An arginine on a loop of the target, a bacterial ribosome-associated protein, marks one end of the binding site, where it meets aspartates from a nanobody's CDR3 loop. From there the site runs across a helix to a strand edge that pairs with CDR2.

The target sequence: MSADFIKLDQFLKVTNTVQSGGEAKLLIRSGEVTVNGVMELRRGRKLYDRDVVALEGVSFTVEMAAGNEPESEPT

The starting nanobody: EVQLVESGGGLVQPGRSLTLSCAASGFTIILSIMGWYRQAPGKQRELVALIFSDVIVYADSVKGRFTISRDNAKNSIYLQMNSLRPEDTALYYCAKPKEVNFDSDDDVEFYWGQGTQVTVSS

A model of the two together, with the target as the first chain:
Amino acid sequence: MSADFIKLDQFLKVTNTVQSGGEAKLLIRSGEVTVNGVMELRRGRKLYDRDVVALEGVSFTVEMAAGNEPESEPT
Amino acid sequence: EVQLVESGGGLVQPGRSLTLSCAASGFTIILSIMGWYRQAPGKQRELVALIFSDVIVYADSVKGRFTISRDNAKNSIYLQMNSLRPEDTALYYCAKPKEVNFDSDDDVEFYWGQGTQVTVSS
């Protein structure tokens, strides 16, 4: 839950792209998913800040507030 | 009991803005993955924006126009929608997944709100 990244099969689950982990595995292994424009076949691919996941003509951008940018800039 | 209640939908003209709200109860949102999803007529439900911990995810179709945010004191998430287009017309849902374990083949289950309609029409 407090991971510094999200894995590709977890990503497909939380984006409501798939209805099960089994479906995520099949979709990934079919070669229909790309990360940063490159086909990804591993369900355990770690996704980091600015990674772009694409499938079926839609794409998503991962954004992470890395620990070196705490947006509490005082006046 | 987990409950998610969306509000703020409506009919607006192209180029205008709306803010959706989702009030959560039965759990603390700061510890949860939360998201906005939408379903247009004749299409499957799709992610719009997701927030958990320090991670935000946007569908690229809304990136730069929509902003998800979280107010922990109100146990609520929001979706600021700017530069609205007719293709943004949809029923917008607030939701959270129940679990997202790596390498699990189990069915994925969500708690869904009832949805709030957004219609962008000239």
């Amino acid at each position: 839950m407090s991971a510094d990244f999200i894995k590709l099969d977890q990503f497909l689950k939380v984006t409501n792209t798939v209805q099960s982990g089994g479906e995520a595995k099949l979709l990934i292994r079919s070669g229909e998913v790309t990360v940063n424009g490159v086909m990804e076949l591993r369900r355990g691919r770690k996704l980091y800040d600015r990674d772009v996941v694409a499938l079926e003509g839609v794409s998503f951008t991962v954004e992470m507030a890395a620990g070196n940018e705490p947006e509490s800039e005082p006046t | 009991e987990v409950q998610l209640v969306e509000s703020g939908g409506g009919l607006v003209q192209p180029g205008r803005s709306l803010t959706l709200s989702c009030a959560a109860s039965g759990f603390t949102i700061i510890l949860s993955i939360m998201g906005w999803y939408r379903q247009a007529p004749g299409k499957q439900r799709e992610l719009v924006a997701l927030i958990f911990s320090d991670v935000i995810v946007y569908a690229d179709s809304v990136k730069g126009r929509f902003t998800i945010s979280r107010d922990n004191a109100k146990n609520s998430i929001y979706l600021q929608m700017n530069s609205l287009r007719p293709e943004d017309t949809a029923l917008y849902y607030c939701a959270k997944p129940k679990e997202v374990n790596f390498d699990s083949d189990d069915d994925v289950e969500f708690y869904w709100g009832q949805g709030t309609q957004v219609t962008v029409s000239s």

All structures and outcomes here are computed predictions, untested by experiment. Numbering is sequential along each chain, with no antibody scheme. Each candidate makes its swaps on the running best, initially the starting nanobody.

What happens with A59->F + D103->W? Binder A59 rests on target F60, while binder D103 forms a salt bridge with target R43 and a backbone hydrogen bond to D9. The candidate scores far below the running best. It has no reliable pose, so new contacts cannot be read; either bulky ring may crowd the interface.

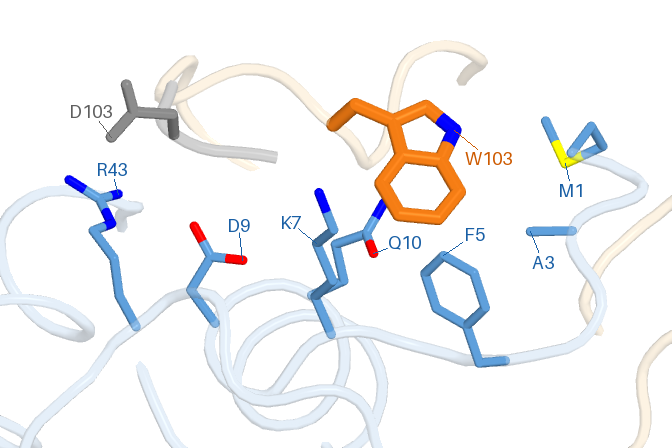
D103->W, laid onto the earlier pose near target K7, D9 and R43, with the old side chain gray, the new orange and target residues blue. These views use one predicted model apiece and draw its polar contacts as dashes; the text goes by what most predictions agree on, which may be fewer bonds.

How does D105->S + D106->S fare? In CDR3, D105 pairs with target K25 and R43 and bonds to the G22 backbone, while D106 bonds to the backbone of target G21. This pair scores below the running best. S105 holds no lasting contact and S106 only grazes the target, suggesting that the loop loses its seat on those glycines.

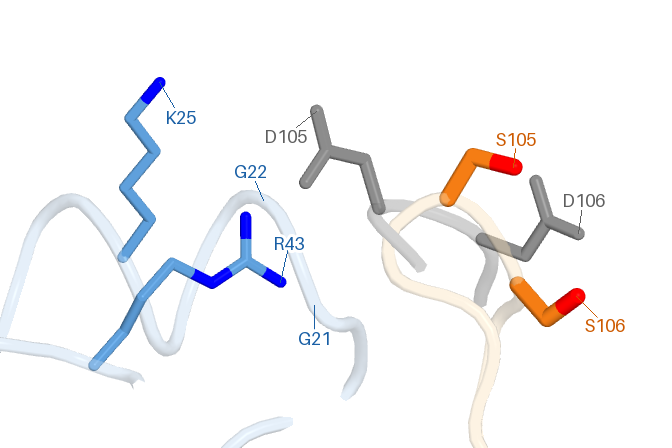
D105->S + D106->S beside target G21, G22, K25 and R43.

What about Y58->F + V100->H + F102->Q? Binder Y58 meets target T61 and E63, V100 meets target Q10 and V14, and F102 covers target K7, D9, Q10, R43 and G44. The result is about level with the running best, which stays. F58 keeps the same contacts, while H100 and Q102 reach only Q10. A new backbone bond from binder R45 to target N16 may offset the losses.

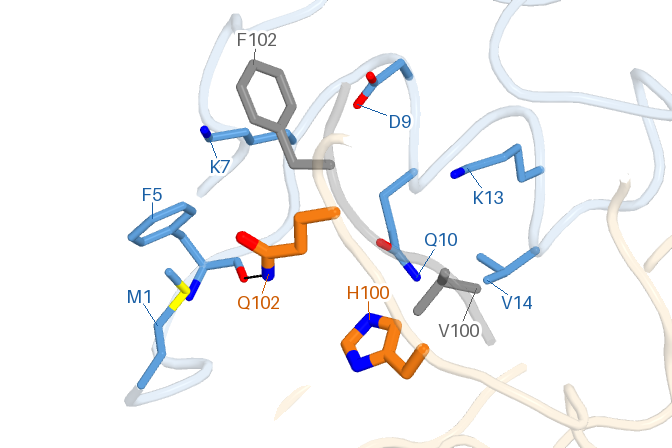
F102->Q + V100->H near target K7, D9, Q10 and V14.

Where does V55->A + D103->T land? Binder V55 lies against target M64, and D103 pairs with target R43. It lands below the running best. A55 still touches M64, but T103 merely brushes target K13, and binder D105 loses its bond to target G22. A loosened CDR3 is a plausible cause, though the smaller alanine may contribute.

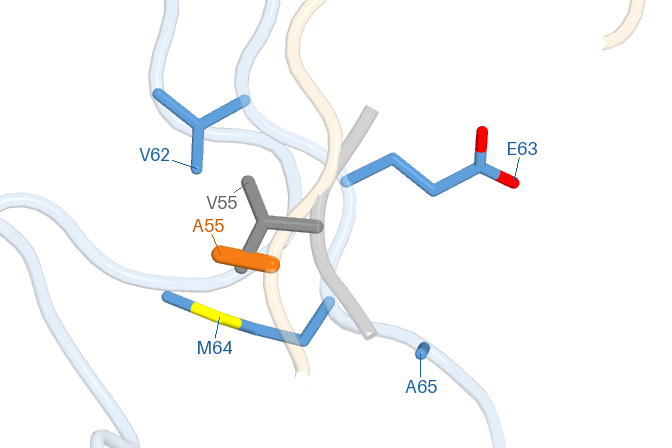
V55->A beside target V62, E63 and M64.

What comes of D54->R + D106->G? These aspartates bond backbone to backbone with target A65 and G21, respectively. The candidate scores above the running best, and both swaps carry forward. G106 keeps its bond, R54 skims a region including target E63 and E69, and binder S53 and V55 gain contact with target A3 and D4. Removing negative charge near acidic residues may help, as may glycine's freedom to turn.

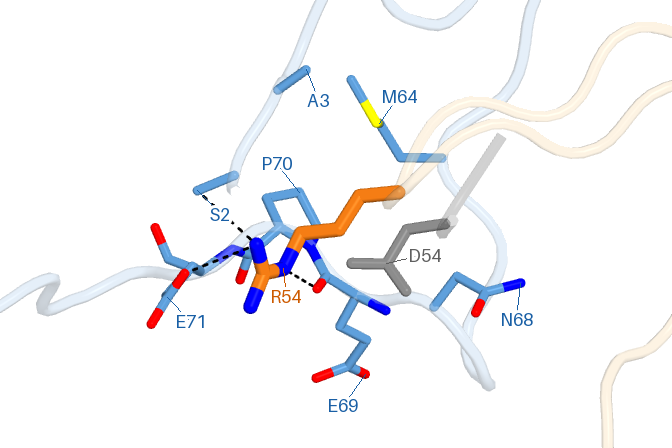
D54->R near target A3, M64, N68 and E69.

What does V55->L + D107->P do? Binder V55 now touches target D4, F5, I6 and M64, while D107 grazes target Q19 and S20. Scoring above the running best, this candidate replaces it. Both positions keep the same neighbours, so the contacts explain little. Leucine may fill its largely hydrophobic niche better, or proline may steady CDR3.

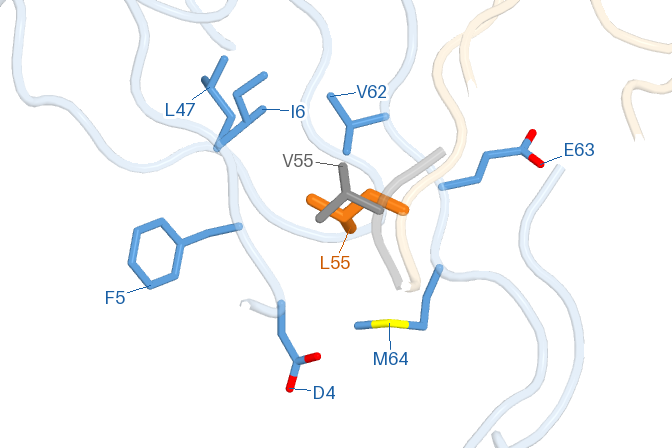
V55->L among target D4, F5, I6 and M64.

And R54->G + F102->L? Binder R54 now forms a salt bridge with target D4 and a backbone bond with A65; F102 spans the target patch around Q10 and R43. The pair scores below the running best. G54 retains only the backbone bond, and L102 shifts to target Q10, K13 and V14. Losing either the charge pair or the ring's broad cover could account for this.

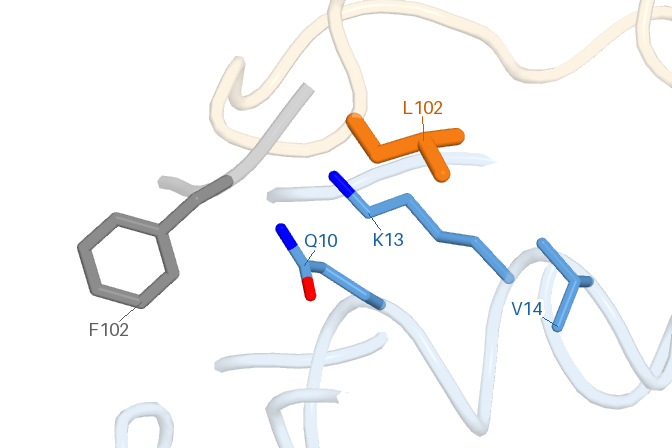
F102->L near target Q10, K13 and V14, with the old binder laid onto the new pose.

How does V57->I + Y58->S + K98->V compare? Binder V57 sits on target F11, F60 and V62, Y58 meets target T61 and E63, and K98 has no persistent contact. It scores above the running best, and all three swaps are kept. I57 lies against target I6 and F11, S58 preserves the backbone bond to T61, and V98 stays off the target. Isoleucine may fit the hydrophobic surface better, but no swap is tested alone.

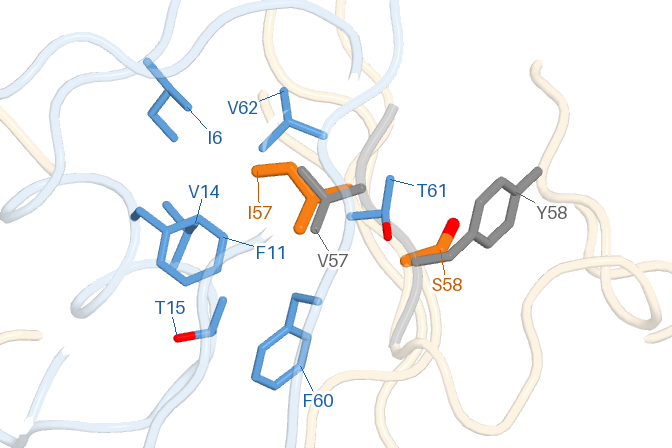
V57->I + Y58->S near target I6, F11 and T61.

What follows from S58->Y + F102->L + G106->D? Binder S58 and G106 bond to the backbones of target T61 and G21, and F102 covers the patch around target Q10. The score falls far below the running best. Both backbone bonds survive, but L102 again leaves target K7, D9, R43 and G44. That loss may add to the cost of undoing two earlier swaps.

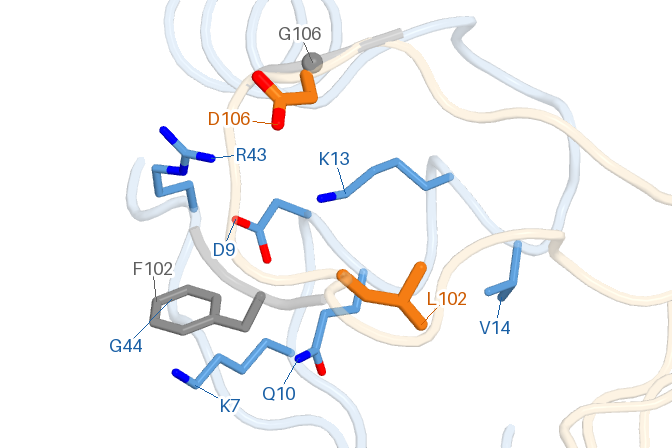
F102->L + G106->D with target K7, Q10, K13 and R43.

What about D105->Y + G106->S? Binder D105 engages target G21, G22, K25 and R43, and G106 bonds to target G21. This candidate comes in below the running best. Y105 only leans on G22, and S106 makes glancing contact. As with the earlier serines, the backbone bonds vanish, which suggests that this turn is sensitive to side-chain shape.

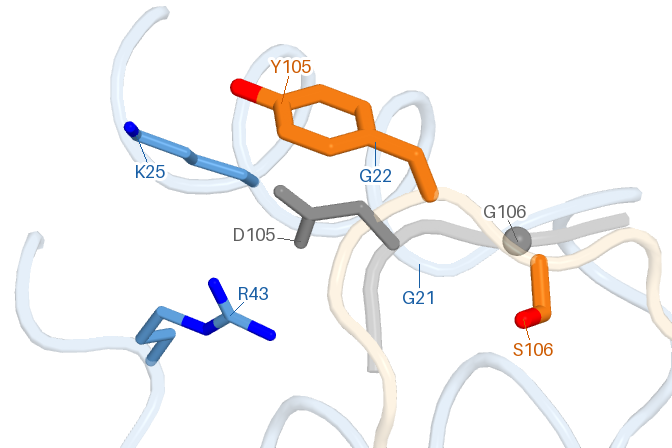
D105->Y + G106->S beside target G21, G22, K25 and R43.

How does F52->Q + I57->L + V108->Y turn out? Binder F52 touches target I6 and V14, I57 touches target I6 and F11, and V108 lies along target K13, Q19 and S20. It scores far below the running best. Q52 moves to target M1, L57 trades I6 for target V62, and Y108 shifts toward V14 while keeping its Q19 backbone bond. Reduced hydrophobic cover on I6 is one likely cost.

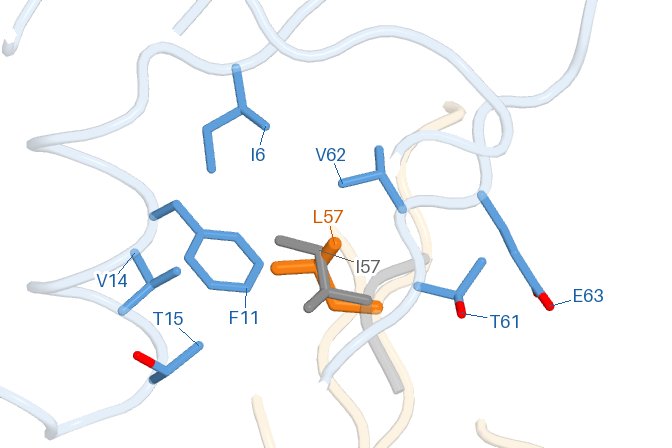
I57->L among target I6, F11 and V62.

What is the effect of I57->F + D103->T? Binder I57 rests on target I6 and F11, and D103 holds target D9 and R43. The result sits far below the running best. F57 additionally reaches target L47 and V62, but binder F52 and L55 come off I6, and T103 loses both partners. The ring may displace its neighbours, compounding the missing salt bridge.

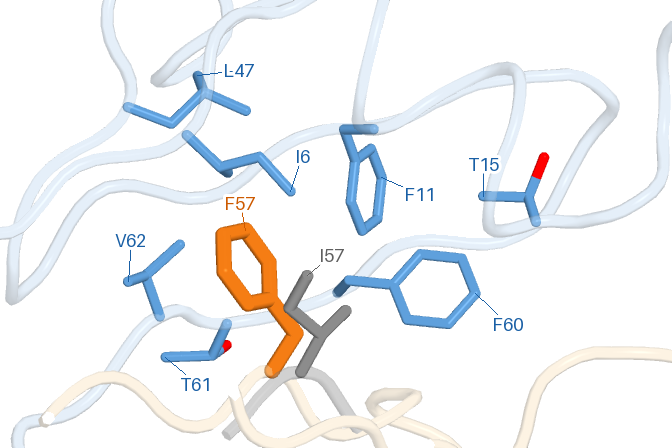
I57->F among target I6, F11, L47 and V62.

And I57->Y + F110->Y? Binder I57 contacts target I6 and F11, while F110 lies against target N16. These swaps score far below the running best. No dependable pose emerges, so contacts offer no explanation, though a large, polar-tipped ring at 57 may fit poorly.

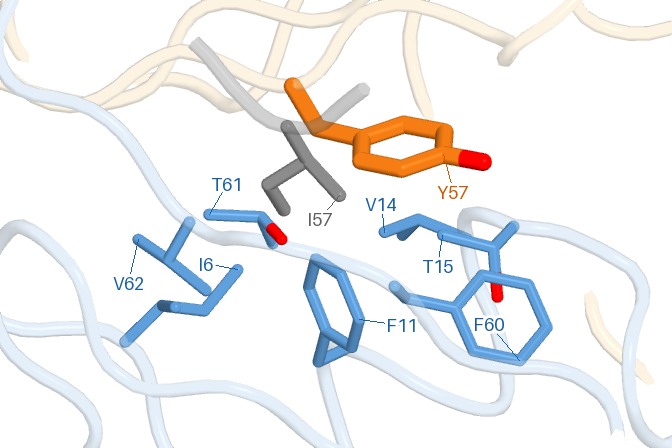
I57->Y near target I6, F11, F60 and V62.

What does S104->D + D105->N change? The backbone of binder S104 bonds to target K13, and D105 forms salt bridges with target K25 and R43. The candidate roughly ties with the running best and is not kept. D104 retains the K13 bond; N105 keeps the backbone bonds to target G21 and G22 and hydrogen-bonds to R43. Shape may matter more than charge at 105, unless the charge added next door compensates.

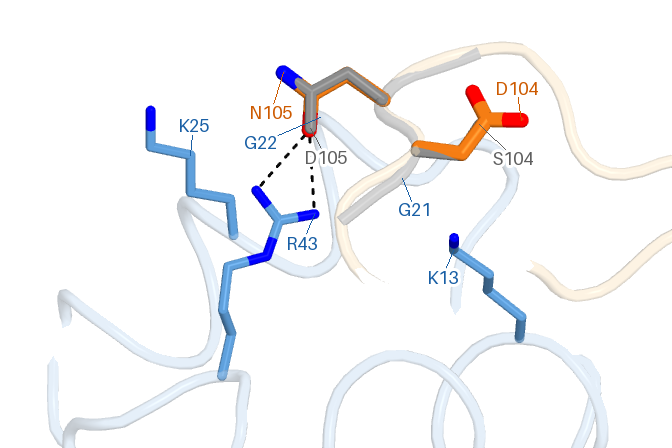
S104->D + D105->N near target K13, G21, G22, K25 and R43.

Where does N101->S + V108->T stand? Binder N101 bonds through its backbone to target K13, and V108 lines target K13, Q19 and S20. It scores about even with the running best, which remains in place. Those contacts persist, and T108 adds a hydrogen bond to the Q19 backbone. Threonine's resemblance to valine and the backbone role of 101 probably explain the tolerance.

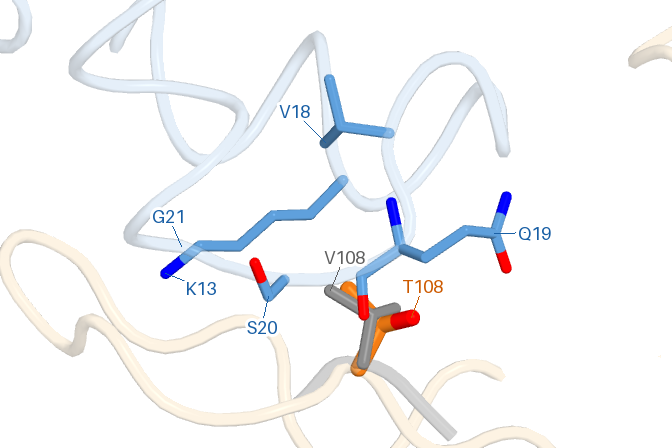
V108->T beside target K13, Q19 and S20.

What happens with I33->L + S104->D? In CDR1, I33 just reaches target V14, while binder S104 bonds to target K13. The pair scores below the running best. L33 settles onto V14 and D104 keeps its bond, but binder F52 leaves target I6 and L55 leaves target D4 and F5. Since D104 was tolerated alongside N105, the cause may be L33 disturbing CDR2 or the run of aspartates at 103 to 105.

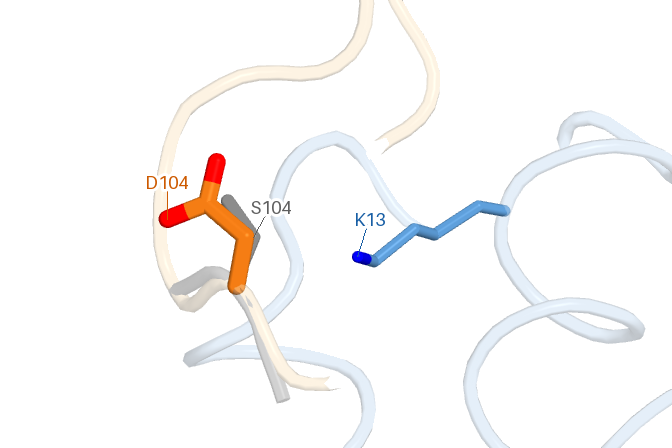
S104->D beside target K13.

How does L55->H + A59->V fare? Binder L55 nestles among target D4, F5, I6, V62 and M64, and A59 touches target F60. This candidate ends up far below the running best. H55 bonds to the D4 backbone but gives up I6 and V62, while V59 stays on F60. A polar ring may suit the niche poorly, or valine may be too large at 59.

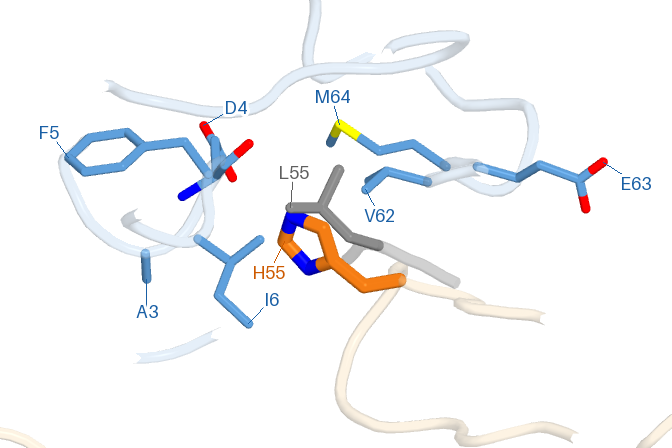
L55->H among target D4, F5, I6, V62 and M64.

What comes of F52->H + P107->Y? Binder F52 covers target I6 and V14, and P107 skims target Q19 and S20. The score is below the running best. H52 makes no stable contact, while Y107 remains as peripheral as proline. Lost hydrophobic contact at 52 seems likely to matter, although losing proline's rigidity could too.

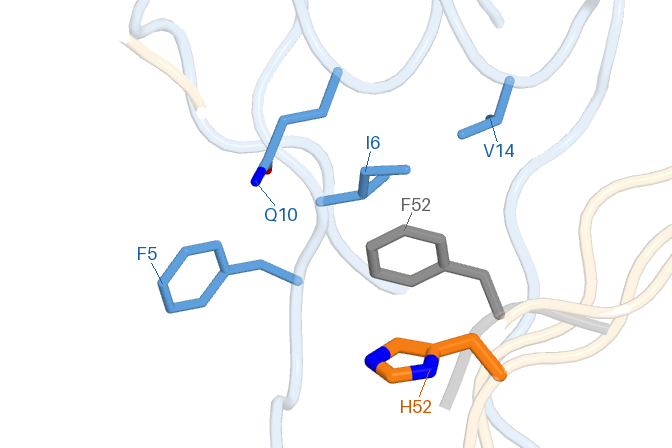
F52->H near target I6 and V14.

The overall best carries D54->R + V55->L + V57->I + Y58->S + K98->V + D106->G + D107->P. It scores far above the starting nanobody, and its interface is predicted with confidence.

Its sequence: EVQLVESGGGLVQPGRSLTLSCAASGFTIILSIMGWYRQAPGKQRELVALIFSRLIISADSVKGRFTISRDNAKNSIYLQMNSLRPEDTALYYCAKPVEVNFDSDGPVEFYWGQGTQVTVSS

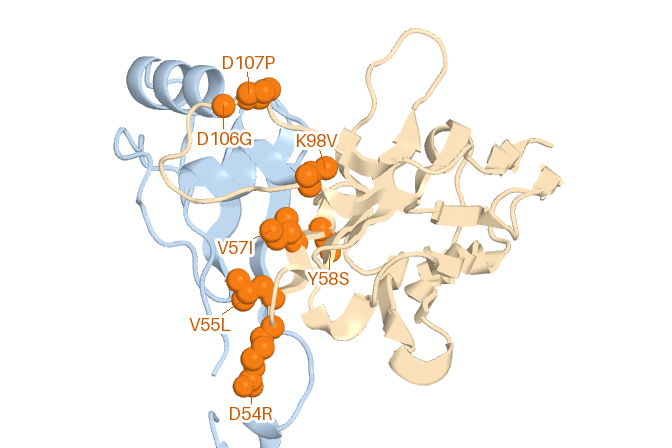
The whole final complex, with the target pale blue, the binder pale orange and side chains that differ from the start as orange spheres.

What, then, does this target want from a binder? The predictions favor closely fitting hydrophobic side chains over target I6, F11, V14 and M64: phenylalanine at binder position 52, leucine at 55 and isoleucine at 57. Beside them, the backbones of binder 54, 56, 58 and 60 pair with the target's strand edge and the loop after it. In CDR3, they favor aspartate at 103 facing target R43, and aspartate at 105 with glycine at 106 to seat the backbone on target G21 and G22. Asparagine also serves at 105 alongside D104, and valine or threonine suits 108. Phenylalanine gives broad cover at 102, though one candidate with glutamine holds level.

The predictions lean against polar residues at 52 and 55, rings or leucine at 57, anything larger than alanine at 59, leucine at 102, replacing D103, and serine or tyrosine in the turn at 105 and 106. Because every candidate combines swaps, each of these preferences remains an inference.